Q: The target is a STAS domain-containing protein from Cerasicoccus: MSTEHFTVQDLENGRLILLQGQLHAAACGSMNDDLLAVCEETDGPVTFDLGGVSFVASSFLRTVLTVNRAKARDAGFAIINVQPEVKKVFKMAGLWDALGMSKTN

The starting nanobody, numbered sequentially, is: QVQLQESGGGLVQPGGSLRLSCIASGRTLSNYSVGWFRQVPGKERTFVSGIFWDDGLTYYVNSVKGRFTISRDRAKNTVYLQMNSLKPEDTAVYYCAAVDDETYHEYWGQGTQVTVSS

Co-folded model of the target and the binder:
Amino acid sequence: MSTEHFTVQDLENGRLILLQGQLHAAACGSMNDDLLAVCEETDGPVTFDLGGVSFVASSFLRTVLTVNRAKARDAGFAIINVQPEVKKVFKMAGLWDALGMSKTN
Amino acid sequence: QVQLQESGGGLVQPGGSLRLSCIASGRTLSNYSVGWFRQVPGKERTFVSGIFWDDGLTYYVNSVKGRFTISRDRAKNTVYLQMNSLKPEDTAVYYCAAVDDETYHEYWGQGTQVTVSS
Repeated sequence: MSTEHFTVQDLENGRLILLQGQLHAAACGSMNDDLLAVCEETDGPVTFDLGGVSFVASSFLRTVLTVNRAKARDAGFAIINVQPEVKKVFKMAGLWDALGMSKTN
Repeated sequence: QVQLQESGGGLVQPGGSLRLSCIASGRTLSNYSVGWFRQVPGKERTFVSGIFWDDGLTYYVNSVKGRFTISRDRAKNTVYLQMNSLKPEDTAVYYCAAVDDETYHEYWGQGTQVTVSS
């Protein structure tokens, strides 16, 4: 029996959270709570790697915004490796721009 | 099915203010994200501000933070965009959009023109 949507990697400074699969509303219930708890326990920056994610529910987007508001000013928060179809969802909800992901260096 | 009607656009001098309204009809906006987008002719539509209807969580593109405020009135099924300290760069057609949180089906208003000119 094994089902997982994310794994946590400890970094020298902060944590990398590797998310995988289709993050439908049903999968997001307890997953979102677990993500928030991990982020809250992390003293350093947190990065979400969405390289393995092919779909996200709206509740996941709300979790991303919540983490960003909690972490971005102090420790830092970033999202990387967003697949094209998931990027479209972020853009439809306006979070791509609101999280500053349309800006490059 | 959701129908959206914007209002409140107009001509205003730099530094002025406008308040846009977006009235939704057909159904309540429970489980919707509602936002404002704007479009300059010849360019892609770009995000301005959004609100998650159910809990009222708001978010903004950096270029409007501190100047624009999105809000909602649940009793009137309405979303507002208060635009202060307007700049010529804010000139655009402003669209209200609602996105179903489960299906991601999009509903769009017809747009309201905002012109900031001296």

A: All structures and binding effects here are model predictions, so experiments might show something different.

Q: What does F52->D do, in the binder's CDR2?

A: F52 rests against the target's R62. Swapping it makes the modelled interface deteriorate sharply, and no reliable pose emerges. Aspartate could pair with arginine, but that apparently cannot replace a broad aromatic face.

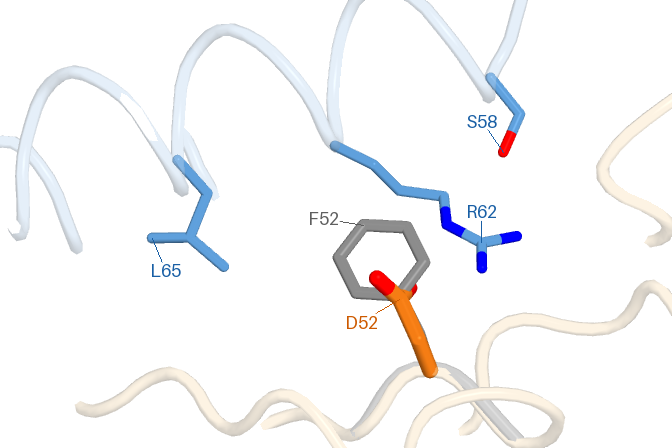
F52->D is overlaid on the earlier pose near S58, R62 and L65, with the old side chain gray, the new one orange and target residues blue. Dashes in these pictures mark polar contacts in a single prediction; only those that persist from model to model count as bonds in the text.

Q: And Y59->M, also in CDR2?

A: Y59 touches the target's L65, A93, G94, L95 and A98, and hydrogen-bonds to the A93 backbone. With methionine, the modelled interface deteriorates. The pose is uncertain, though losing both ring and hydroxyl is a plausible cause.

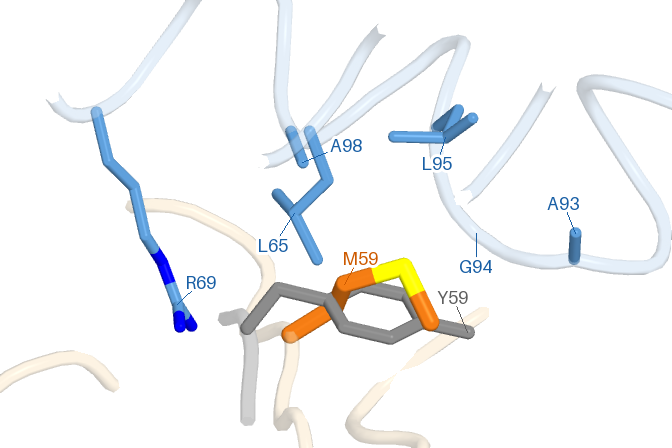
Y59->M is shown with the target's L65, A93, G94 and L95.

Q: What about L57->F in the same loop?

A: L57 lies against the target's L65 and R69. The modelled interface improves, making this mutant the incumbent. F57 keeps both partners, and its larger, flatter surface probably covers them better. Elsewhere, the binder's framework F47 gains a backbone hydrogen bond to the target's D97, while CDR3's D101 loses one to the target's S58.

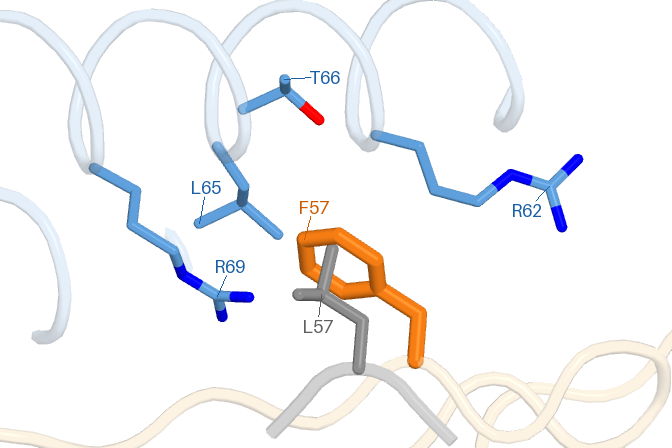
L57->F is shown with the target's R62, L65, T66 and R69.

Q: How does V99->L fare in CDR3?

A: V99 only grazes the target's M92. Leucine improves the modelled interface and is carried forward. It sits against both M92 and A93, suggesting that one more carbon gives the reach needed for this nonpolar patch.

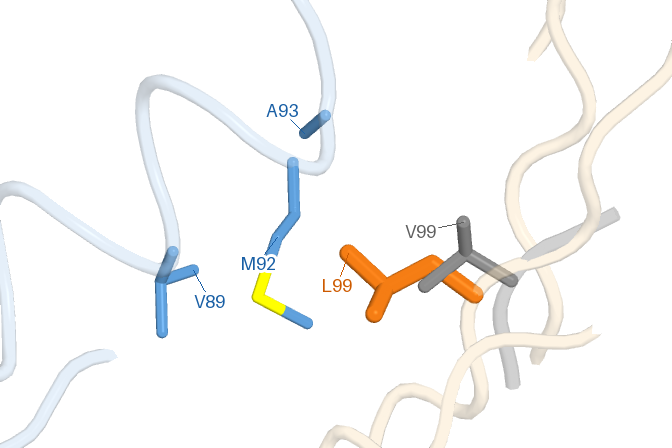
V99->L appears beside the target's V89, M92 and A93.

Q: What happens with F52->L?

A: In the incumbent, F52 contacts the target's R62 and L65. The modelled interface deteriorates badly. There is no dependable pose to inspect, but hydrophobicity alone seems insufficient here.

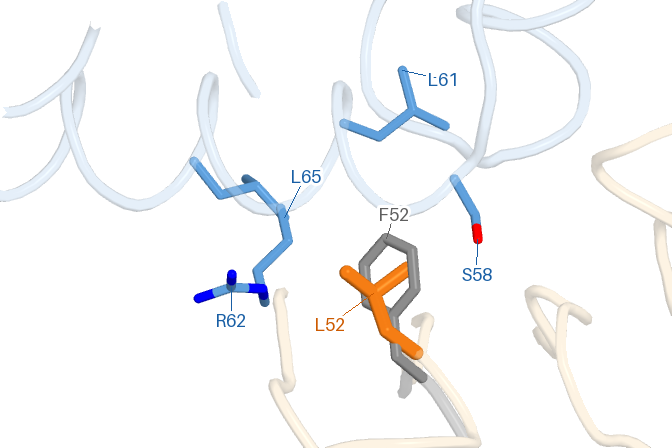
F52->L is drawn with the target's S58, L61, R62 and L65.

Q: And D55->K in CDR2?

A: D55 forms a salt bridge with the target's R62. Reversing the charge causes the modelled interface to deteriorate. K55 still touches R62, as the binder's F57 now does, but the bridge is gone. Putting two positive charges together probably adds to the cost.

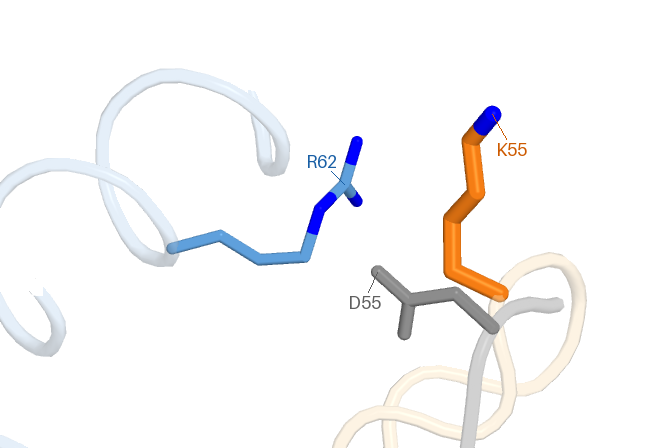
D55->K is shown next to the target's R62.

Q: What does F52->R give?

A: This replaces the ring lying on the target's R62 and L65. A large deterioration of the modelled interface follows, with no trustworthy pose. Arginine might repel R62, but since acidic and neutral replacements also suffer, the missing ring is the likelier common cause.

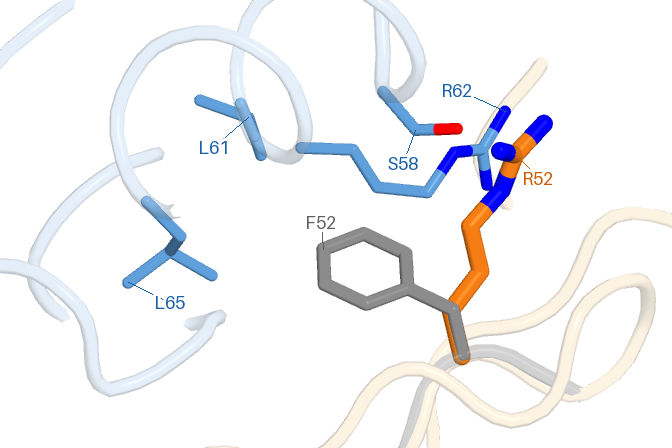
F52->R is superimposed on the earlier pose near the target's S58, L61, R62 and L65.

Q: What about S33->I in CDR1?

A: S33 has no consistent contact with the target. The modelled interface improves, and I33 joins F57 and L99 in the incumbent. It only brushes the target's S58, L61 and A93, while the binder's D55 and F57 gain packing against R62. The bulkier side chain may help seat CDR2, though such light contacts leave that uncertain.

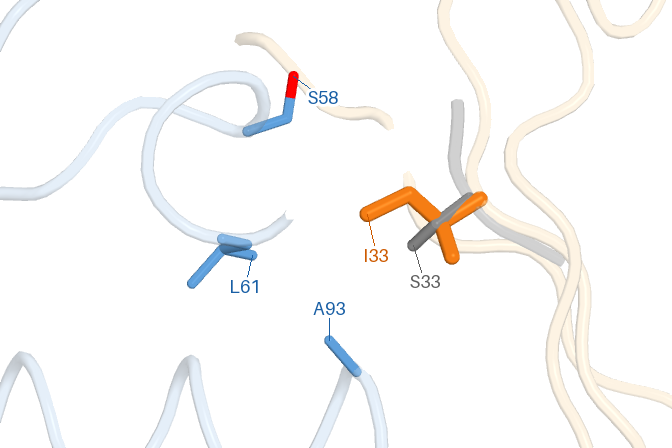
S33->I is shown with the target's S58, L61 and A93.

Q: How does D101->Y turn out in CDR3?

A: In the incumbent, D101 both touches and hydrogen-bonds to the target's S58. Here the modelled interface deteriorates steeply. Y101 keeps both interactions, but the binder's Y104 loses its hydrogen bond to the S58 backbone. The bulky ring may disturb the loop, although the contacts only partly explain so large an effect.

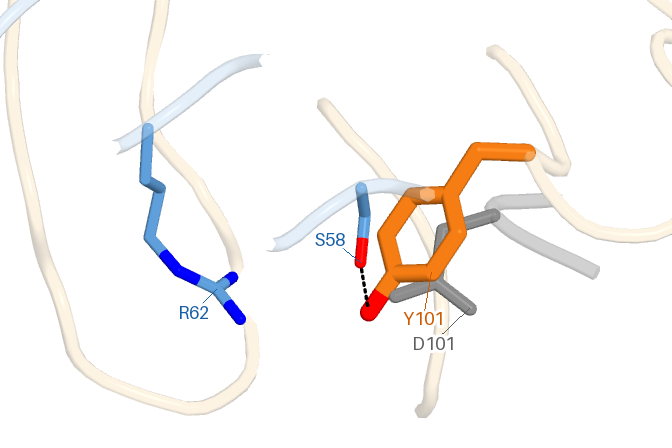
D101->Y appears with the target's S58 and R62.

Q: And Y104->H, further along that loop?

A: Y104 contacts the target's F55, V89 and M92 and hydrogen-bonds to the backbone at V56 and S58. The modelled interface deteriorates. H104 retains F55, V89 and the V56 bond but loses the other two, probably because it is shorter. New contacts from the binder's I33 and D101 around the target's A57 and S58 do not appear to compensate.

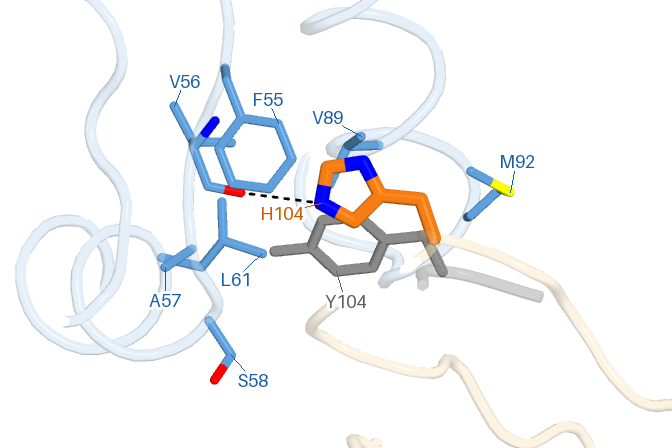
Y104->H is drawn with the target's F55, V56, S58, V89 and M92.

Q: What does F52->D do on the present incumbent?

A: F52 now spans the target's S58, L61, R62 and L65. Aspartate again makes the modelled interface deteriorate. D52 hydrogen-bonds to S58 and forms a salt bridge with R62, but the pose shifts, taking the binder's F47 off D97 and A98 and onto M92. Even well-matched polar contacts seem a poor trade for the ring's coverage of this helix.

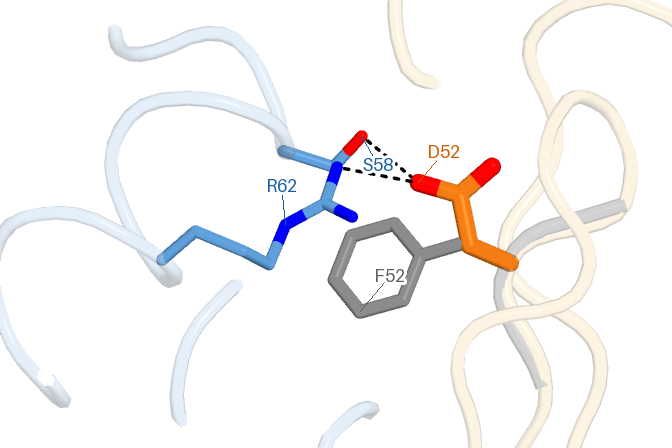
F52->D is shown near the target's S58 and R62, with the old binder overlaid on the new pose.

Q: What about Y59->F?

A: Y59 currently touches the target's L65, A93 and L95 and bonds to the A93 backbone. Removing just the hydroxyl is enough for the modelled interface to deteriorate. F59 keeps the packing and adds G94, but the hydrogen bond disappears, and the binder's Y104 loses M92. That bond probably helps hold the binder in register.

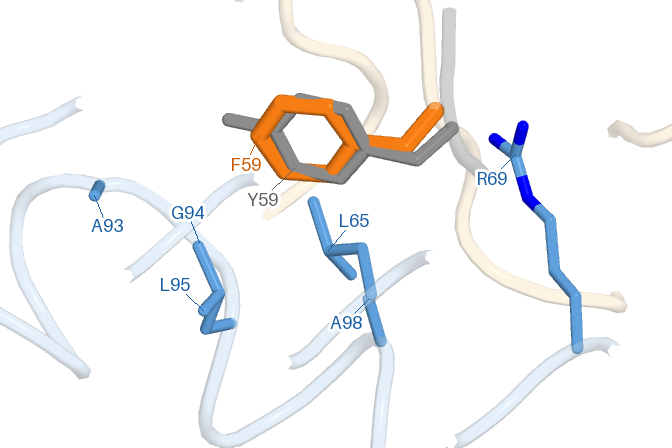
Y59->F appears with the target's L65, A93, G94 and L95.

Q: And Y59->L?

A: The same tyrosine contacts with L65, A93 and L95 are at stake. The modelled interface deteriorates severely. L59 reaches only L65. Although other binder residues pick up contacts with M92 and A93, F47 loses the target's D97 and A98, and L99 loses A93. Leucine seems unable to span the site as tyrosine does.

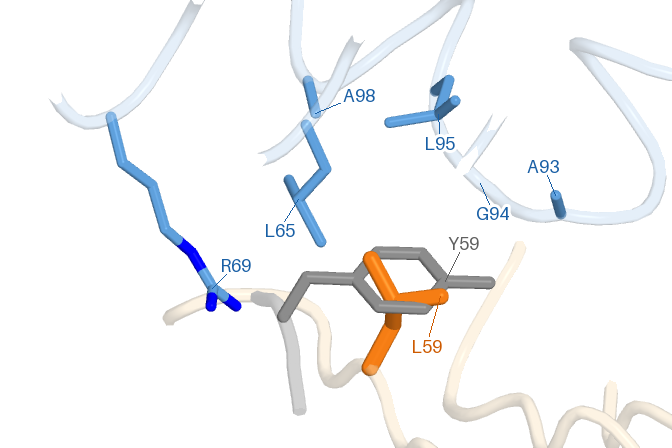
Y59->L is drawn with the target's L65, A93, L95 and A98.

Q: How does F52->L fare in this background?

A: The starting point is the ring covering the target's S58, L61, R62 and L65. Once more, the modelled interface deteriorates greatly. L52 touches only R62, the binder's F47 loses D97, and Y104 loses M92 and its S58 bond. The phenyl ring probably supports the fit well beyond its own contacts.

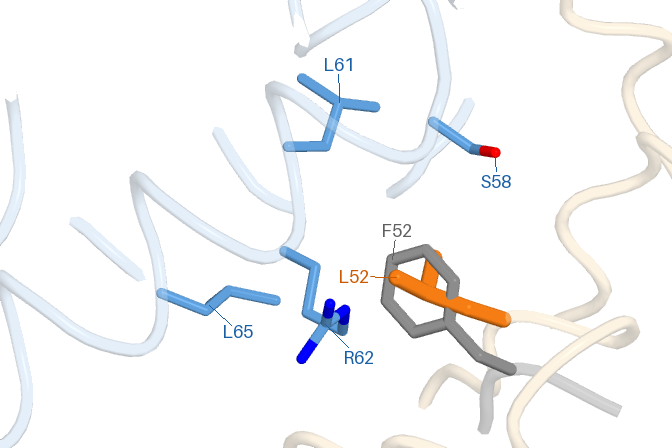
F52->L is shown beside the target's S58, L61, R62 and L65.

Q: What comes of Y59->R?

A: Arginine replaces the tyrosine that lies on L65, A93 and L95 and bonds to A93. The deterioration in the modelled interface is large. R59 touches L95 and bonds to the G94 backbone instead, while the pose shifts and the binder's F52 leaves the target's R62. A flexible, charged donor seems unable to reproduce a hydroxyl held on a rigid ring.

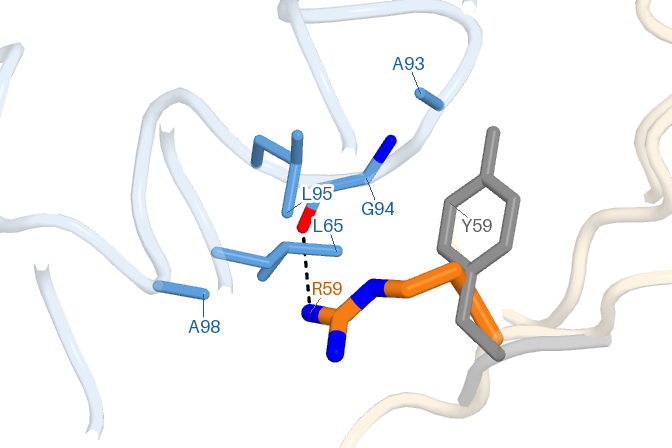
Y59->R is shown near the target's L65, A93, G94 and L95, with the old binder overlaid on the new pose.

Q: And D100->E in CDR3?

A: D100 makes no lasting contact with the target. The modelled interface improves, so this mutant becomes the incumbent. E100 has no steady partner either, but the binder's E102 gains a hydrogen bond to the target's H24, D101 gains one to the S58 backbone, and I33 settles against S58. The benefit is presumably indirect, perhaps through the loop's shape.

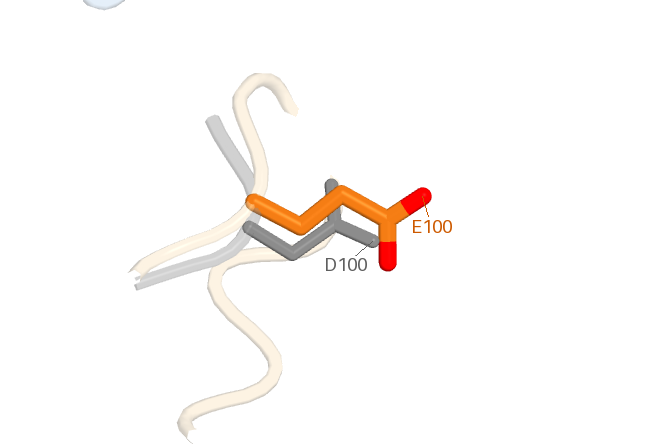
D100->E is shown with no target residue near enough to draw.

Q: What does Y104->H do with E100 present?

A: Y104 still touches the target's F55, V89 and M92 and bonds to the V56 and S58 backbone. The modelled interface is essentially unchanged, and the incumbent keeps tyrosine. H104 gives up M92 and the S58 bond as before, but this time the binder's E106 contacts M92, which may offset the loss.

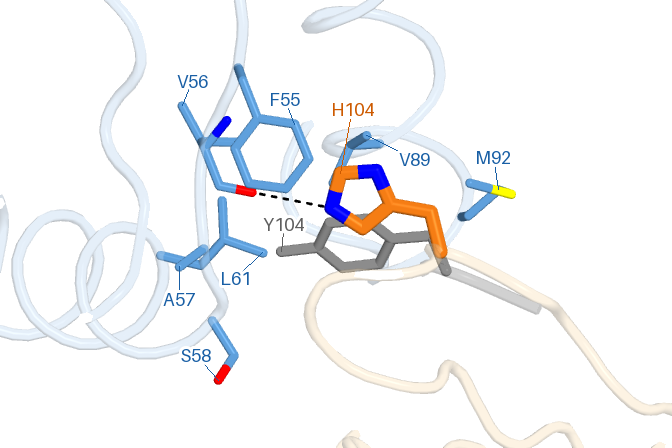
Y104->H appears with the target's F55, V56, S58, V89 and M92.

Q: Which design is best overall?

A: The one carrying S33->I, L57->F, V99->L and D100->E. Its modelled interface is confidently predicted and greatly improved over the start.

Its sequence is: QVQLQESGGGLVQPGGSLRLSCIASGRTLSNYIVGWFRQVPGKERTFVSGIFWDDGFTYYVNSVKGRFTISRDRAKNTVYLQMNSLKPEDTAVYYCAALEDETYHEYWGQGTQVTVSS

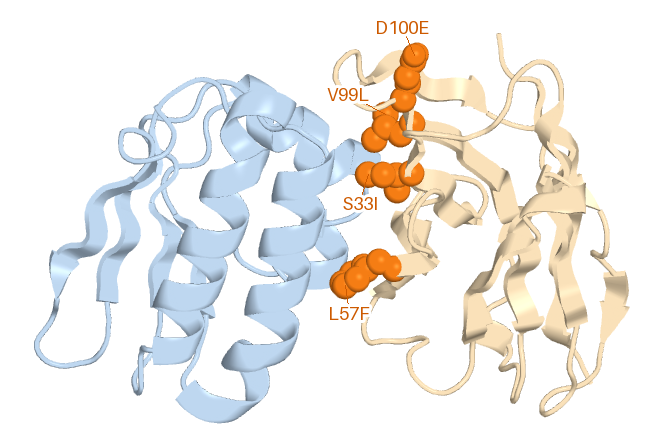
The final complex shows the target in pale blue, the binder in pale orange and the substituted side chains as orange spheres.

Q: What does this target want from a binder?

A: The predictions favor aromatic side chains from CDR2 against the target's helix running from S58 to R69. The binder's F52 covers S58, L61, R62 and L65, and F57 covers R62, L65 and R69, with an acidic D55 pairing with R62. Position 59 favors tyrosine, whose ring meets L65 and L95 while its hydroxyl appears to anchor on the A93 backbone. Framework F47 extends the interface to G94 and D97.

In CDR3, they favor leucine at 99 against the target's M92 and A93, and a compact aspartate at 101 bonding to S58. Tyrosine at 104 reaches F55, V89 and M92, although histidine matches it in one background. Isoleucine at 33 and glutamate at 100 seem to help largely through their neighbors, including E102, which bonds to the target's H24.

They argue against removing the ring at 52, replacing tyrosine at 59 even with phenylalanine, putting a positive charge at 55 beside the target's R62, or placing a bulky ring at 101.